Mutational analysis of a minibinder against a Bacillus group-specific protein

The target is a group-specific protein from Bacillus, or possibly one domain of it.

Target sequence: MRKGYWNKSTALQVLHILLKEKYKMAEEDVLQTCDTKWVVANDLSTPLHNFWKNNPFRMLHDYNPEVYTIEKWEVIKRMRRKKRVGNKNTPIA

Starting binder sequence: MPASKMSRAEKRKFLNDLLELYSNMERNILEDLKNADGGSAAKLRRGLRFTRRQKARIRRLLAAQ

Modelled complex:
């Protein structure tokens, strides 16, 4: 996959427009919904790799650390383990 | 989660906001190219092609409205 010209700020601005304008996603739904597949589908795979080690939580935490906290992410990870043992397609921070 | 339903006006705003971001990116790349050396210039030109491709896609979607 060839690298485009991205900086972190531009990638987060695109993310903001996606969340608020295209998807109109409620903040409580973001951590559950915005996994790697969602990020790739929205053409942010290159900056996810370049700036956030292919970890969508790292990107979301950088985007809004007061909203997408480590504590909330730990809850999501617990729910996923309880719901489906062995789901290995979702990155965990 | 599927994309939210967007009115025509909402879709145009989304596409125009995204187009503005890619236009800013293009401008920054072109400015950086003025003083880039060989290796940096190649990376910047790849970014420019990507950016222009995204802008073209957005413009086609706006025209299809």
């Amino acid at each position: 996959m060839r690298k485009g010209y991205w900086n972190k700020s531009t990638a987060l601005q695109v993310l903001h427009i996606l969340l608020k304008e295209k998807y109109k996603m409620a903040e409580e739904d973001v951590l559950q919904t915005c996994d790697t597949k969602w990020v790739v589908a929205n053409d942010l795979s290159t900056p996810l790799h370049n700036f956030w080690k292919n970890n969508p939580f790292r990107m979301l935490h950088d985007y809004n650390p007061e909203v997408y906290t480590i504590e909330k992410w730990e809850v999501i990870k617990r729910m996923r383990r309880k719901k489906r043992v062995g789901n290995k397609n979702t990155p965990i921070a | 989660m599927p994309a939210s339903k967007m009115s025509r006006a909402e879709k145009r705003k989304f596409l125009n906001d995204l187009l503005e971001l890619y236009s800013n990116m293009e401008r920054n790349i072109l400015e950086d190219l003025k003083n880039a050396d060989g290796g940096s210039a190649a990376k910047l030109r790849r970014g420019l092609r990507f950016t222009r491709r995204q802008k073209a896609r957005i413009r086609r979607l706006l025209a299809a409205q």

All structures and binding effects described here are computational predictions, not measurements.

The first mutant adds Y22L and R46L to the starting design, which serves as the initial template, and is predicted to be strongly affinity-reducing. Binder Y22, in helix 1, rests against target W6, while R46, in helix 2, has no stable partner. The mutant cannot be docked reliably, possibly because an aromatic pairing is lost.

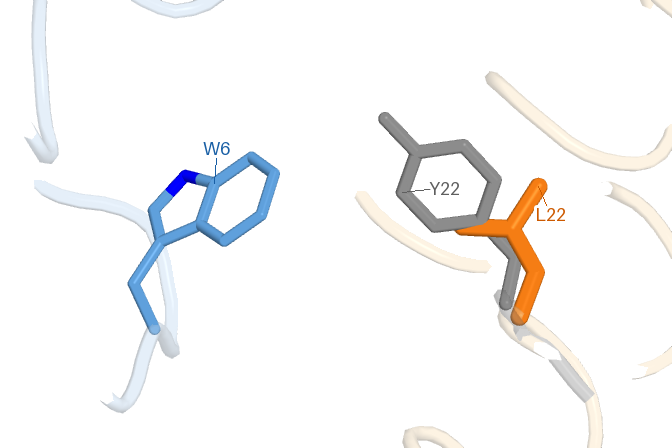
Y22L beside target W6, with the old side chain in gray, the new one in orange and the target residue in blue. Only one of the repeated predictions is pictured each time, with dashes for its possible hydrogen bonds; the description keeps to bonds found in a majority of the models.

With M25L and D32S, both in helix 1, the binder is expected to bind far more loosely. Binder M25 lies against target Y5, W6 and T10, whereas D32 makes no lasting contact. No dependable complex forms, and branched leucine may fit this patch less well than flexible methionine.

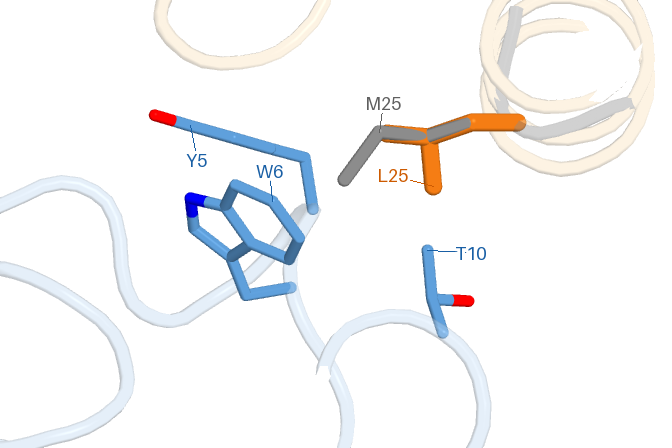
M25L with target Y5, W6 and T10.

After F14K, predicted binding is much weaker. In the template, F14 of helix 1 nestles among target I17, L18, E21 and K22. Lysine leaves the binding mode undefined, suggesting that this site needs a large nonpolar group despite its charged neighbors.

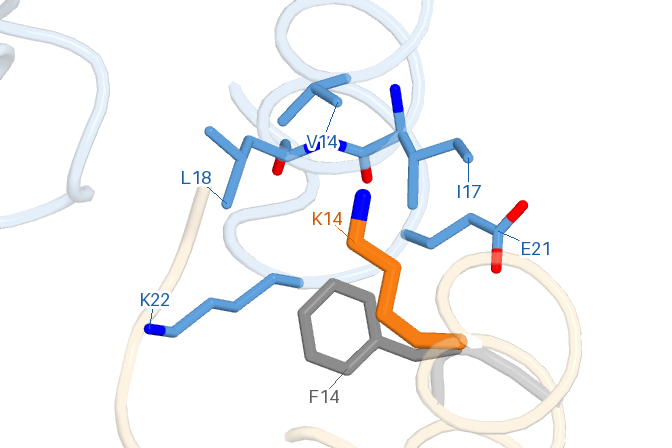
F14K overlaid on the template pose, with target V14, I17, L18, E21 and K22.

D17L is expected to weaken binding severely. Binder D17, in helix 1, touches target E21, which is also negative. Removing that repulsion might seem helpful, yet the mutant has no reliable placement, and the contacts do not explain why.

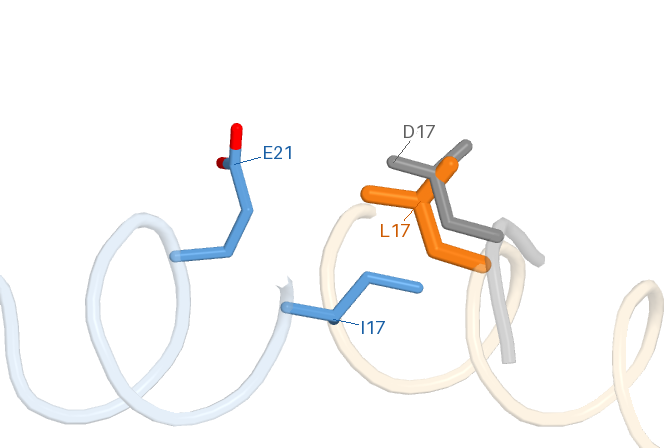
D17L with target I17 and E21.

Modeling suggests that A3D with D32V greatly loosens binding relative to the template. Binder A3, in the N-terminal loop, sits against target K22 and Y23. The mutant's pose is unresolved, and either a charge at this nonpolar position or valine's low helix propensity could be responsible.

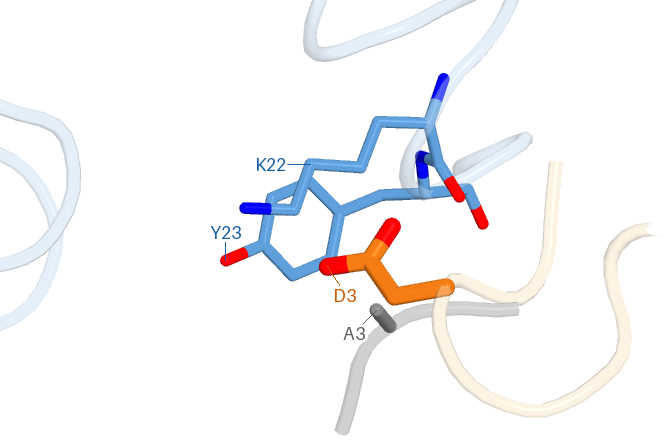
A3D overlaid on the template pose, with target K22 and Y23.

The pair A3L and Q54E is computed to reduce affinity sharply. Leucine adds bulk beside target K22 and Y23, and glutamate puts a negative charge in helix 2 where Q54 grazes target D43. Crowding and repulsion are both plausible, but there is no trustworthy structure to distinguish them.

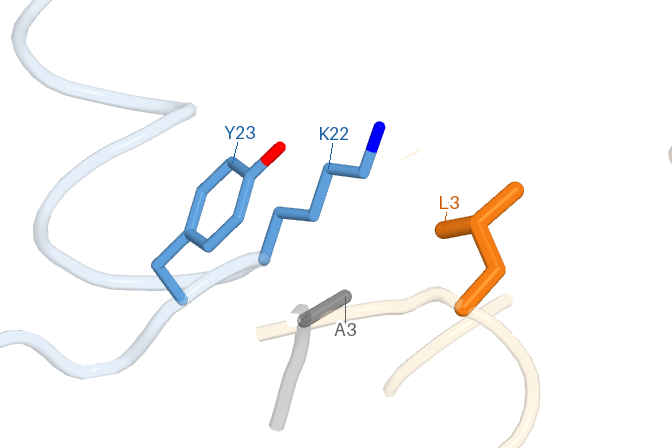
A3L overlaid on the template pose, with target K22 and Y23.

Once F14E and L44W are introduced, modeled binding is far looser. Glutamate replaces the ring lying on target I17 and L18 and brings a like charge toward target E21, while tryptophan enlarges a helix 2 residue that only brushes target Y5. Docking becomes uncertain, as with F14K, consistent with position 14 tolerating neither charge.

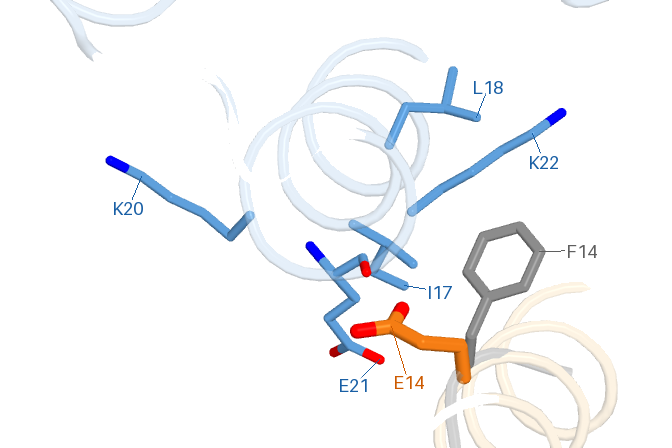
F14E overlaid on the template pose, with target I17, L18, K20, E21 and K22.

After L18W and I29L, the binder is predicted to bind much less tightly. In helix 1, L18 meets target V14 and I29 meets target Y5. Both replacements are hydrophobic, so the loss of a defined pose probably reflects size or shape.

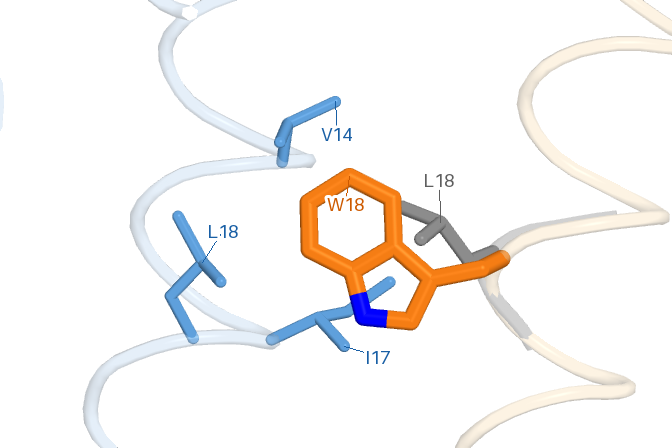
L18W overlaid on the template pose, with target V14, I17 and L18.

Y22V with R46A is expected to weaken binding greatly. Binder R46 has no steady contact to lose, but valine removes the ring next to target W6. As with leucine at position 22, no convincing complex emerges, although both mutants also alter R46.

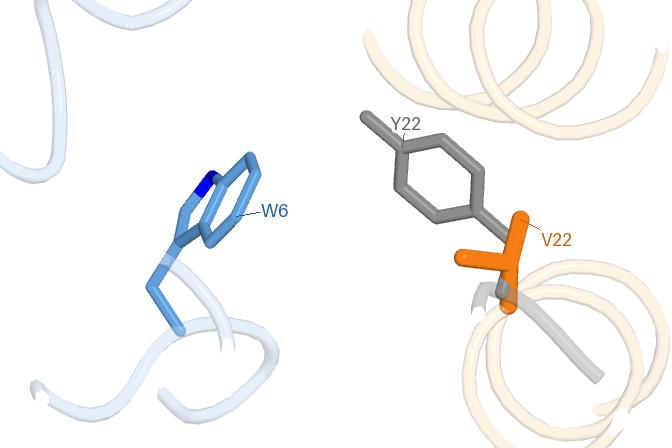
Y22V with target W6.

The modeled complex suggests that N28D with S40D tightens binding greatly. Neither original residue engages the target consistently. The new D28, in helix 1, forms a salt bridge with target R2, while D40, in helix 2, remains unpartnered. Binder D32, a turn from D28, now also pairs with R2, and binder F50 gains contact with target Y5. This mutant becomes the template.

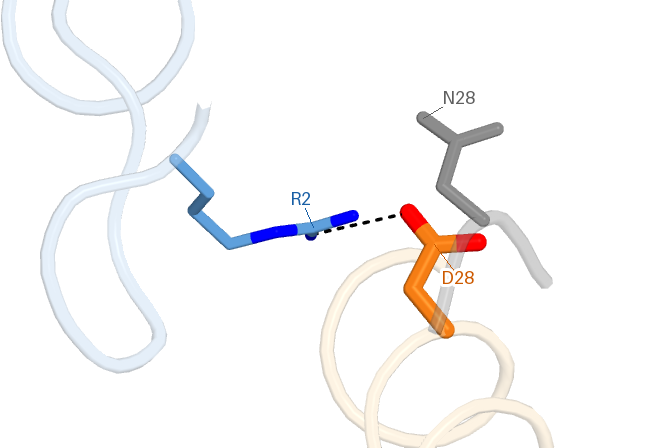
N28D with target R2.

On this template, D28S is predicted to be strongly affinity-reducing. Serine holds no stable contact, and the salt bridges from binder D28 and D32 to target R2 both disappear. Because D40 is still present, the preceding gain probably depends on the carboxylate at position 28.

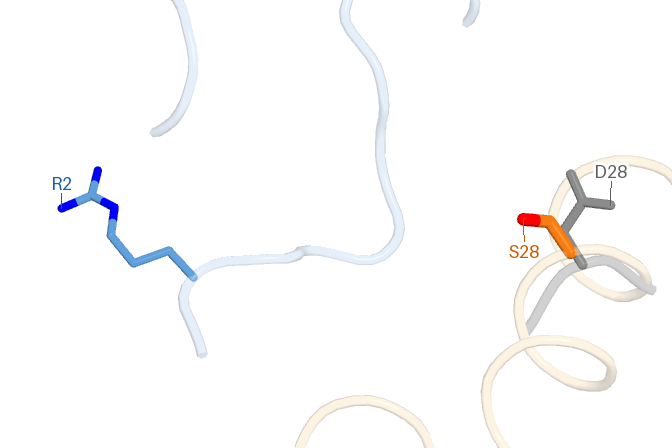
D28S with target R2.

With L21V and M25R, the binder is expected to hold the target far more loosely. In helix 1, L21 spans target Q13, V14 and I17, and M25 lies on target Y5 and W6. The mutations shorten the first side chain and charge the second, and either could account for the lack of a settled pose.

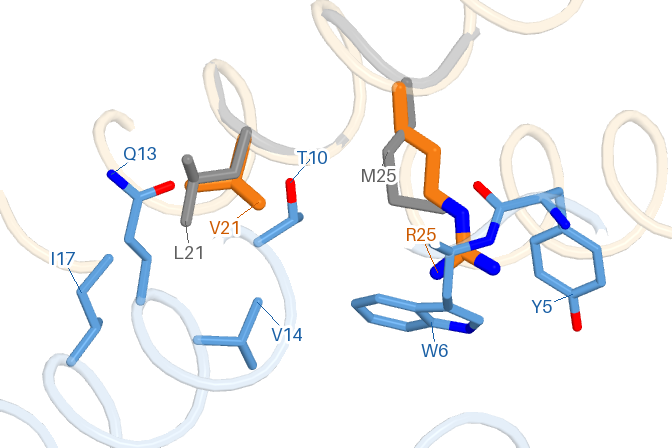
L21V and M25R overlaid on the template pose, with target Y5, W6, T10, Q13, V14 and I17.

After K5L and F50L, computed binding is much weaker. Binder loop residue K5 makes a backbone hydrogen bond to target K24, and F50 of helix 2 contacts target Y5, W6 and D43. The mutant cannot be placed with certainty. Leucine retains the backbone groups, so loss of the F50 ring is the likelier, though unproven, cause.

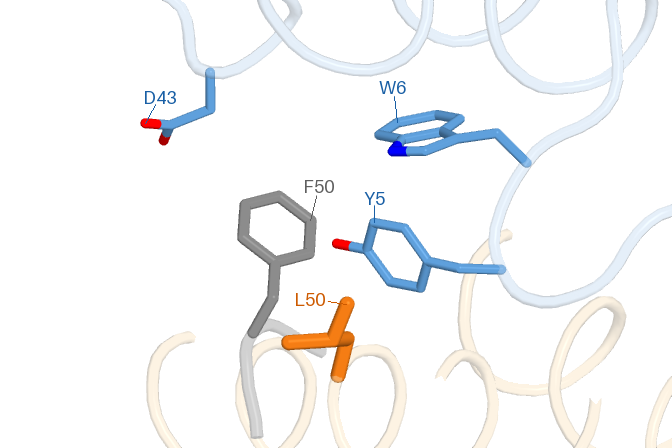
F50L with target Y5, W6 and D43.

E10N with K43R is predicted to weaken binding severely. In helix 2, R43 trades a faint contact with target Y5 for a hydrogen bond to the backbone of target G4. In helix 1, however, N10 only skims target K24, where E10 formed a salt bridge. The binder also loses the contacts of S4, L21 and D32 with target Y23, I17 and R2, respectively, and these losses apparently outweigh the new bond.

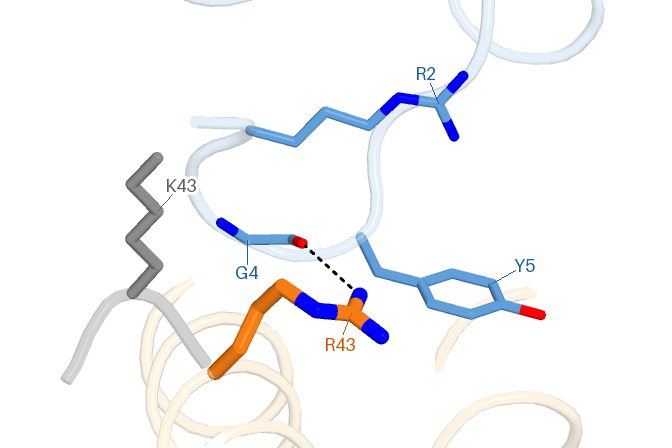
K43R with target R2, G4 and Y5.

Modeling indicates that E10Q with K43L binds far more loosely than the template. Glutamine is about the size of glutamate but cannot form the salt bridge to target K24, and no reliable pose remains. This again points to the charge of binder E10, although both E10 mutants also replace K43.

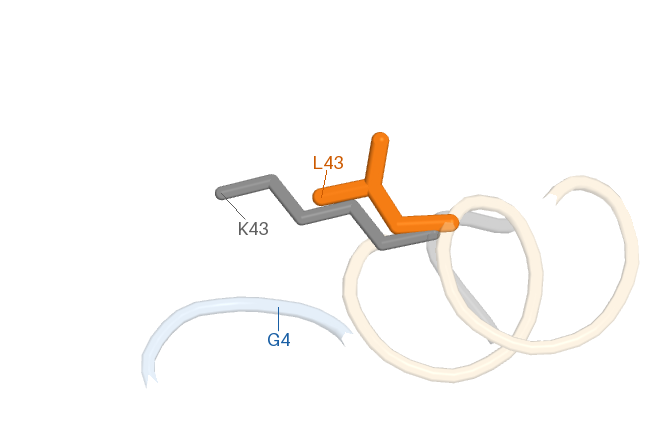
K43L overlaid on the template pose, with target G4.

The combination of D17K and Y22F is computed to be strongly affinity-reducing. Lysine could in principle pair with target E21, and phenylalanine keeps a ring for target W6, yet the complex is poorly defined. The template's contacts offer no explanation.

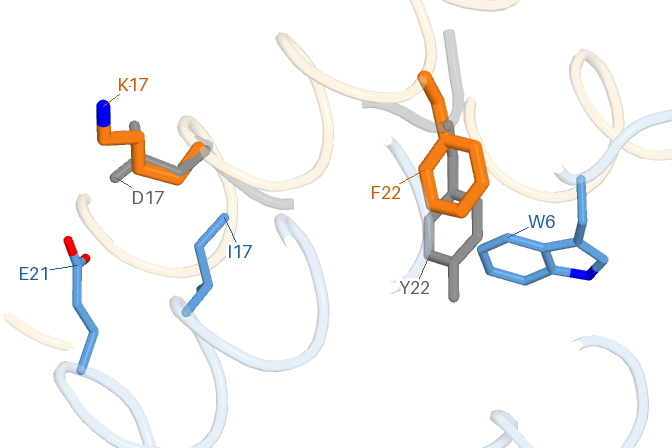
D17K and Y22F with target W6, I17 and E21.

Once A3P and S4A are introduced, the binder is predicted to bind more tightly. Binder A3 lay against target K22 and Y23, whereas P3 only grazes Y23. Binder A4 still meets target K24 but lacks the Y23 contact and the backbone hydrogen bond to K22 that S4 made. These sparser contacts do not explain the gain, though proline may usefully stiffen the loop. Both mutations are carried forward.

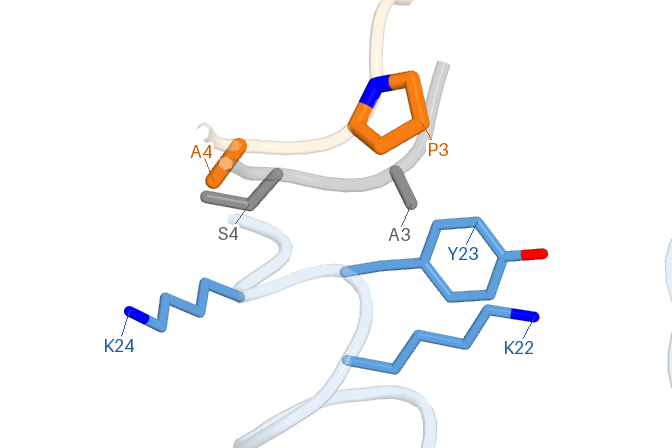
A3P and S4A with target K22, Y23 and K24.

After L21V alone, modeled binding is tighter. Valine keeps the contact with target Q13 and gives up target V14 and I17. Meanwhile, binder F14 gains a backbone hydrogen bond to target E21, and binder M25 reaches target T10, so the smaller residue may let helix 1 seat better. This implicates M25R in the earlier double mutant, although the template then was different. L21V joins the template.

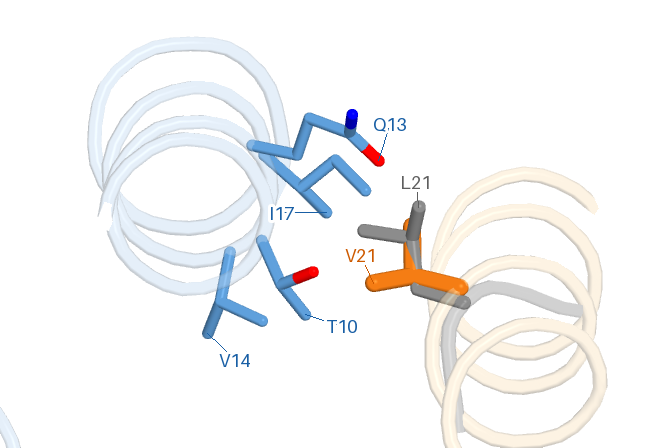
L21V with target T10, Q13, V14 and I17.

A42R with K43S is expected to leave binding about unchanged. Position 42 of helix 2 has no steady partner before or after, and S43 brushes target G4 and Y5 much as K43 brushed Y5. The template is retained. This tolerance at position 43 supports E10 as the sensitive site in the earlier pairs.

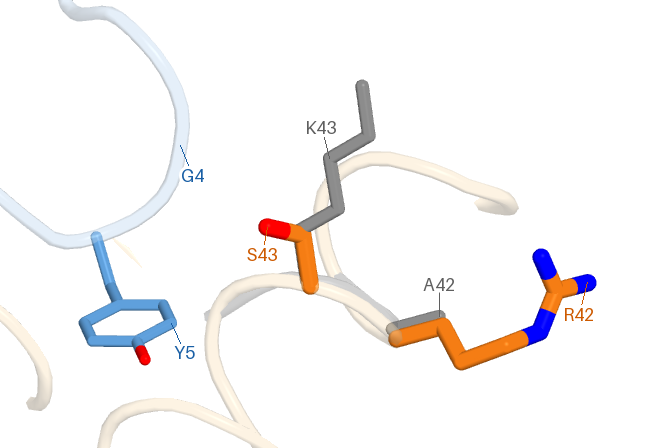
A42R and K43S with target G4 and Y5.

The best design carries A3P, S4A, L21V, N28D and S40D. It has a well-defined modeled interface and is predicted to bind far better than the starting design.

Final binder sequence: MPPAKMSRAEKRKFLNDLLEVYSNMERDILEDLKNADGGDAAKLRRGLRFTRRQKARIRRLLAAQ

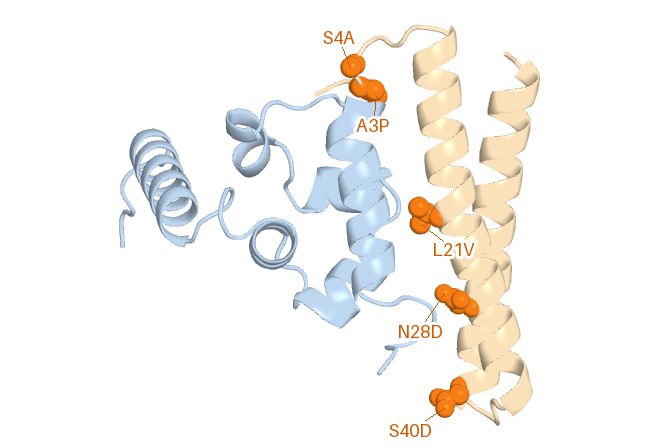
The final complex, with the target in pale blue, the binder in pale orange and side chains that differ from the start as orange spheres.

Against this target, the predictions favor a nonpolar face on binder helix 1, with aromatic F14 against target I17, E21 and K22, L18 on target V14, and compact V21 by target Q13. Binder M25, I29, L44 and F50 cover the patch around target Y5 and W6. The need for F14 is seen in a single mutant, whereas the case for keeping L18, Y22, M25, I29, L44 and F50 rests on paired mutations.

Around this core, the predictions favor complementary charges: binder E10 opposite target K24, binder K13 opposite target E21, binder R57 opposite target D43, and aspartates at binder positions 28 and 32 near target R2. Only D32 retains the R2 salt bridge in the final model, but D28S argues for keeping D28 as well. The binder loop does best with P3 and A4, which in the final model lie along target K22 to K24 with the backbone hydrogen bond restored.

The predictions disfavor charge at binder position 14 and probably 25, neutralizing E10, and, less certainly, extra bulk at positions 3 and 18 or loss of the rings at 22 and 50. They also favor keeping binder D17, despite its like charge beside target E21.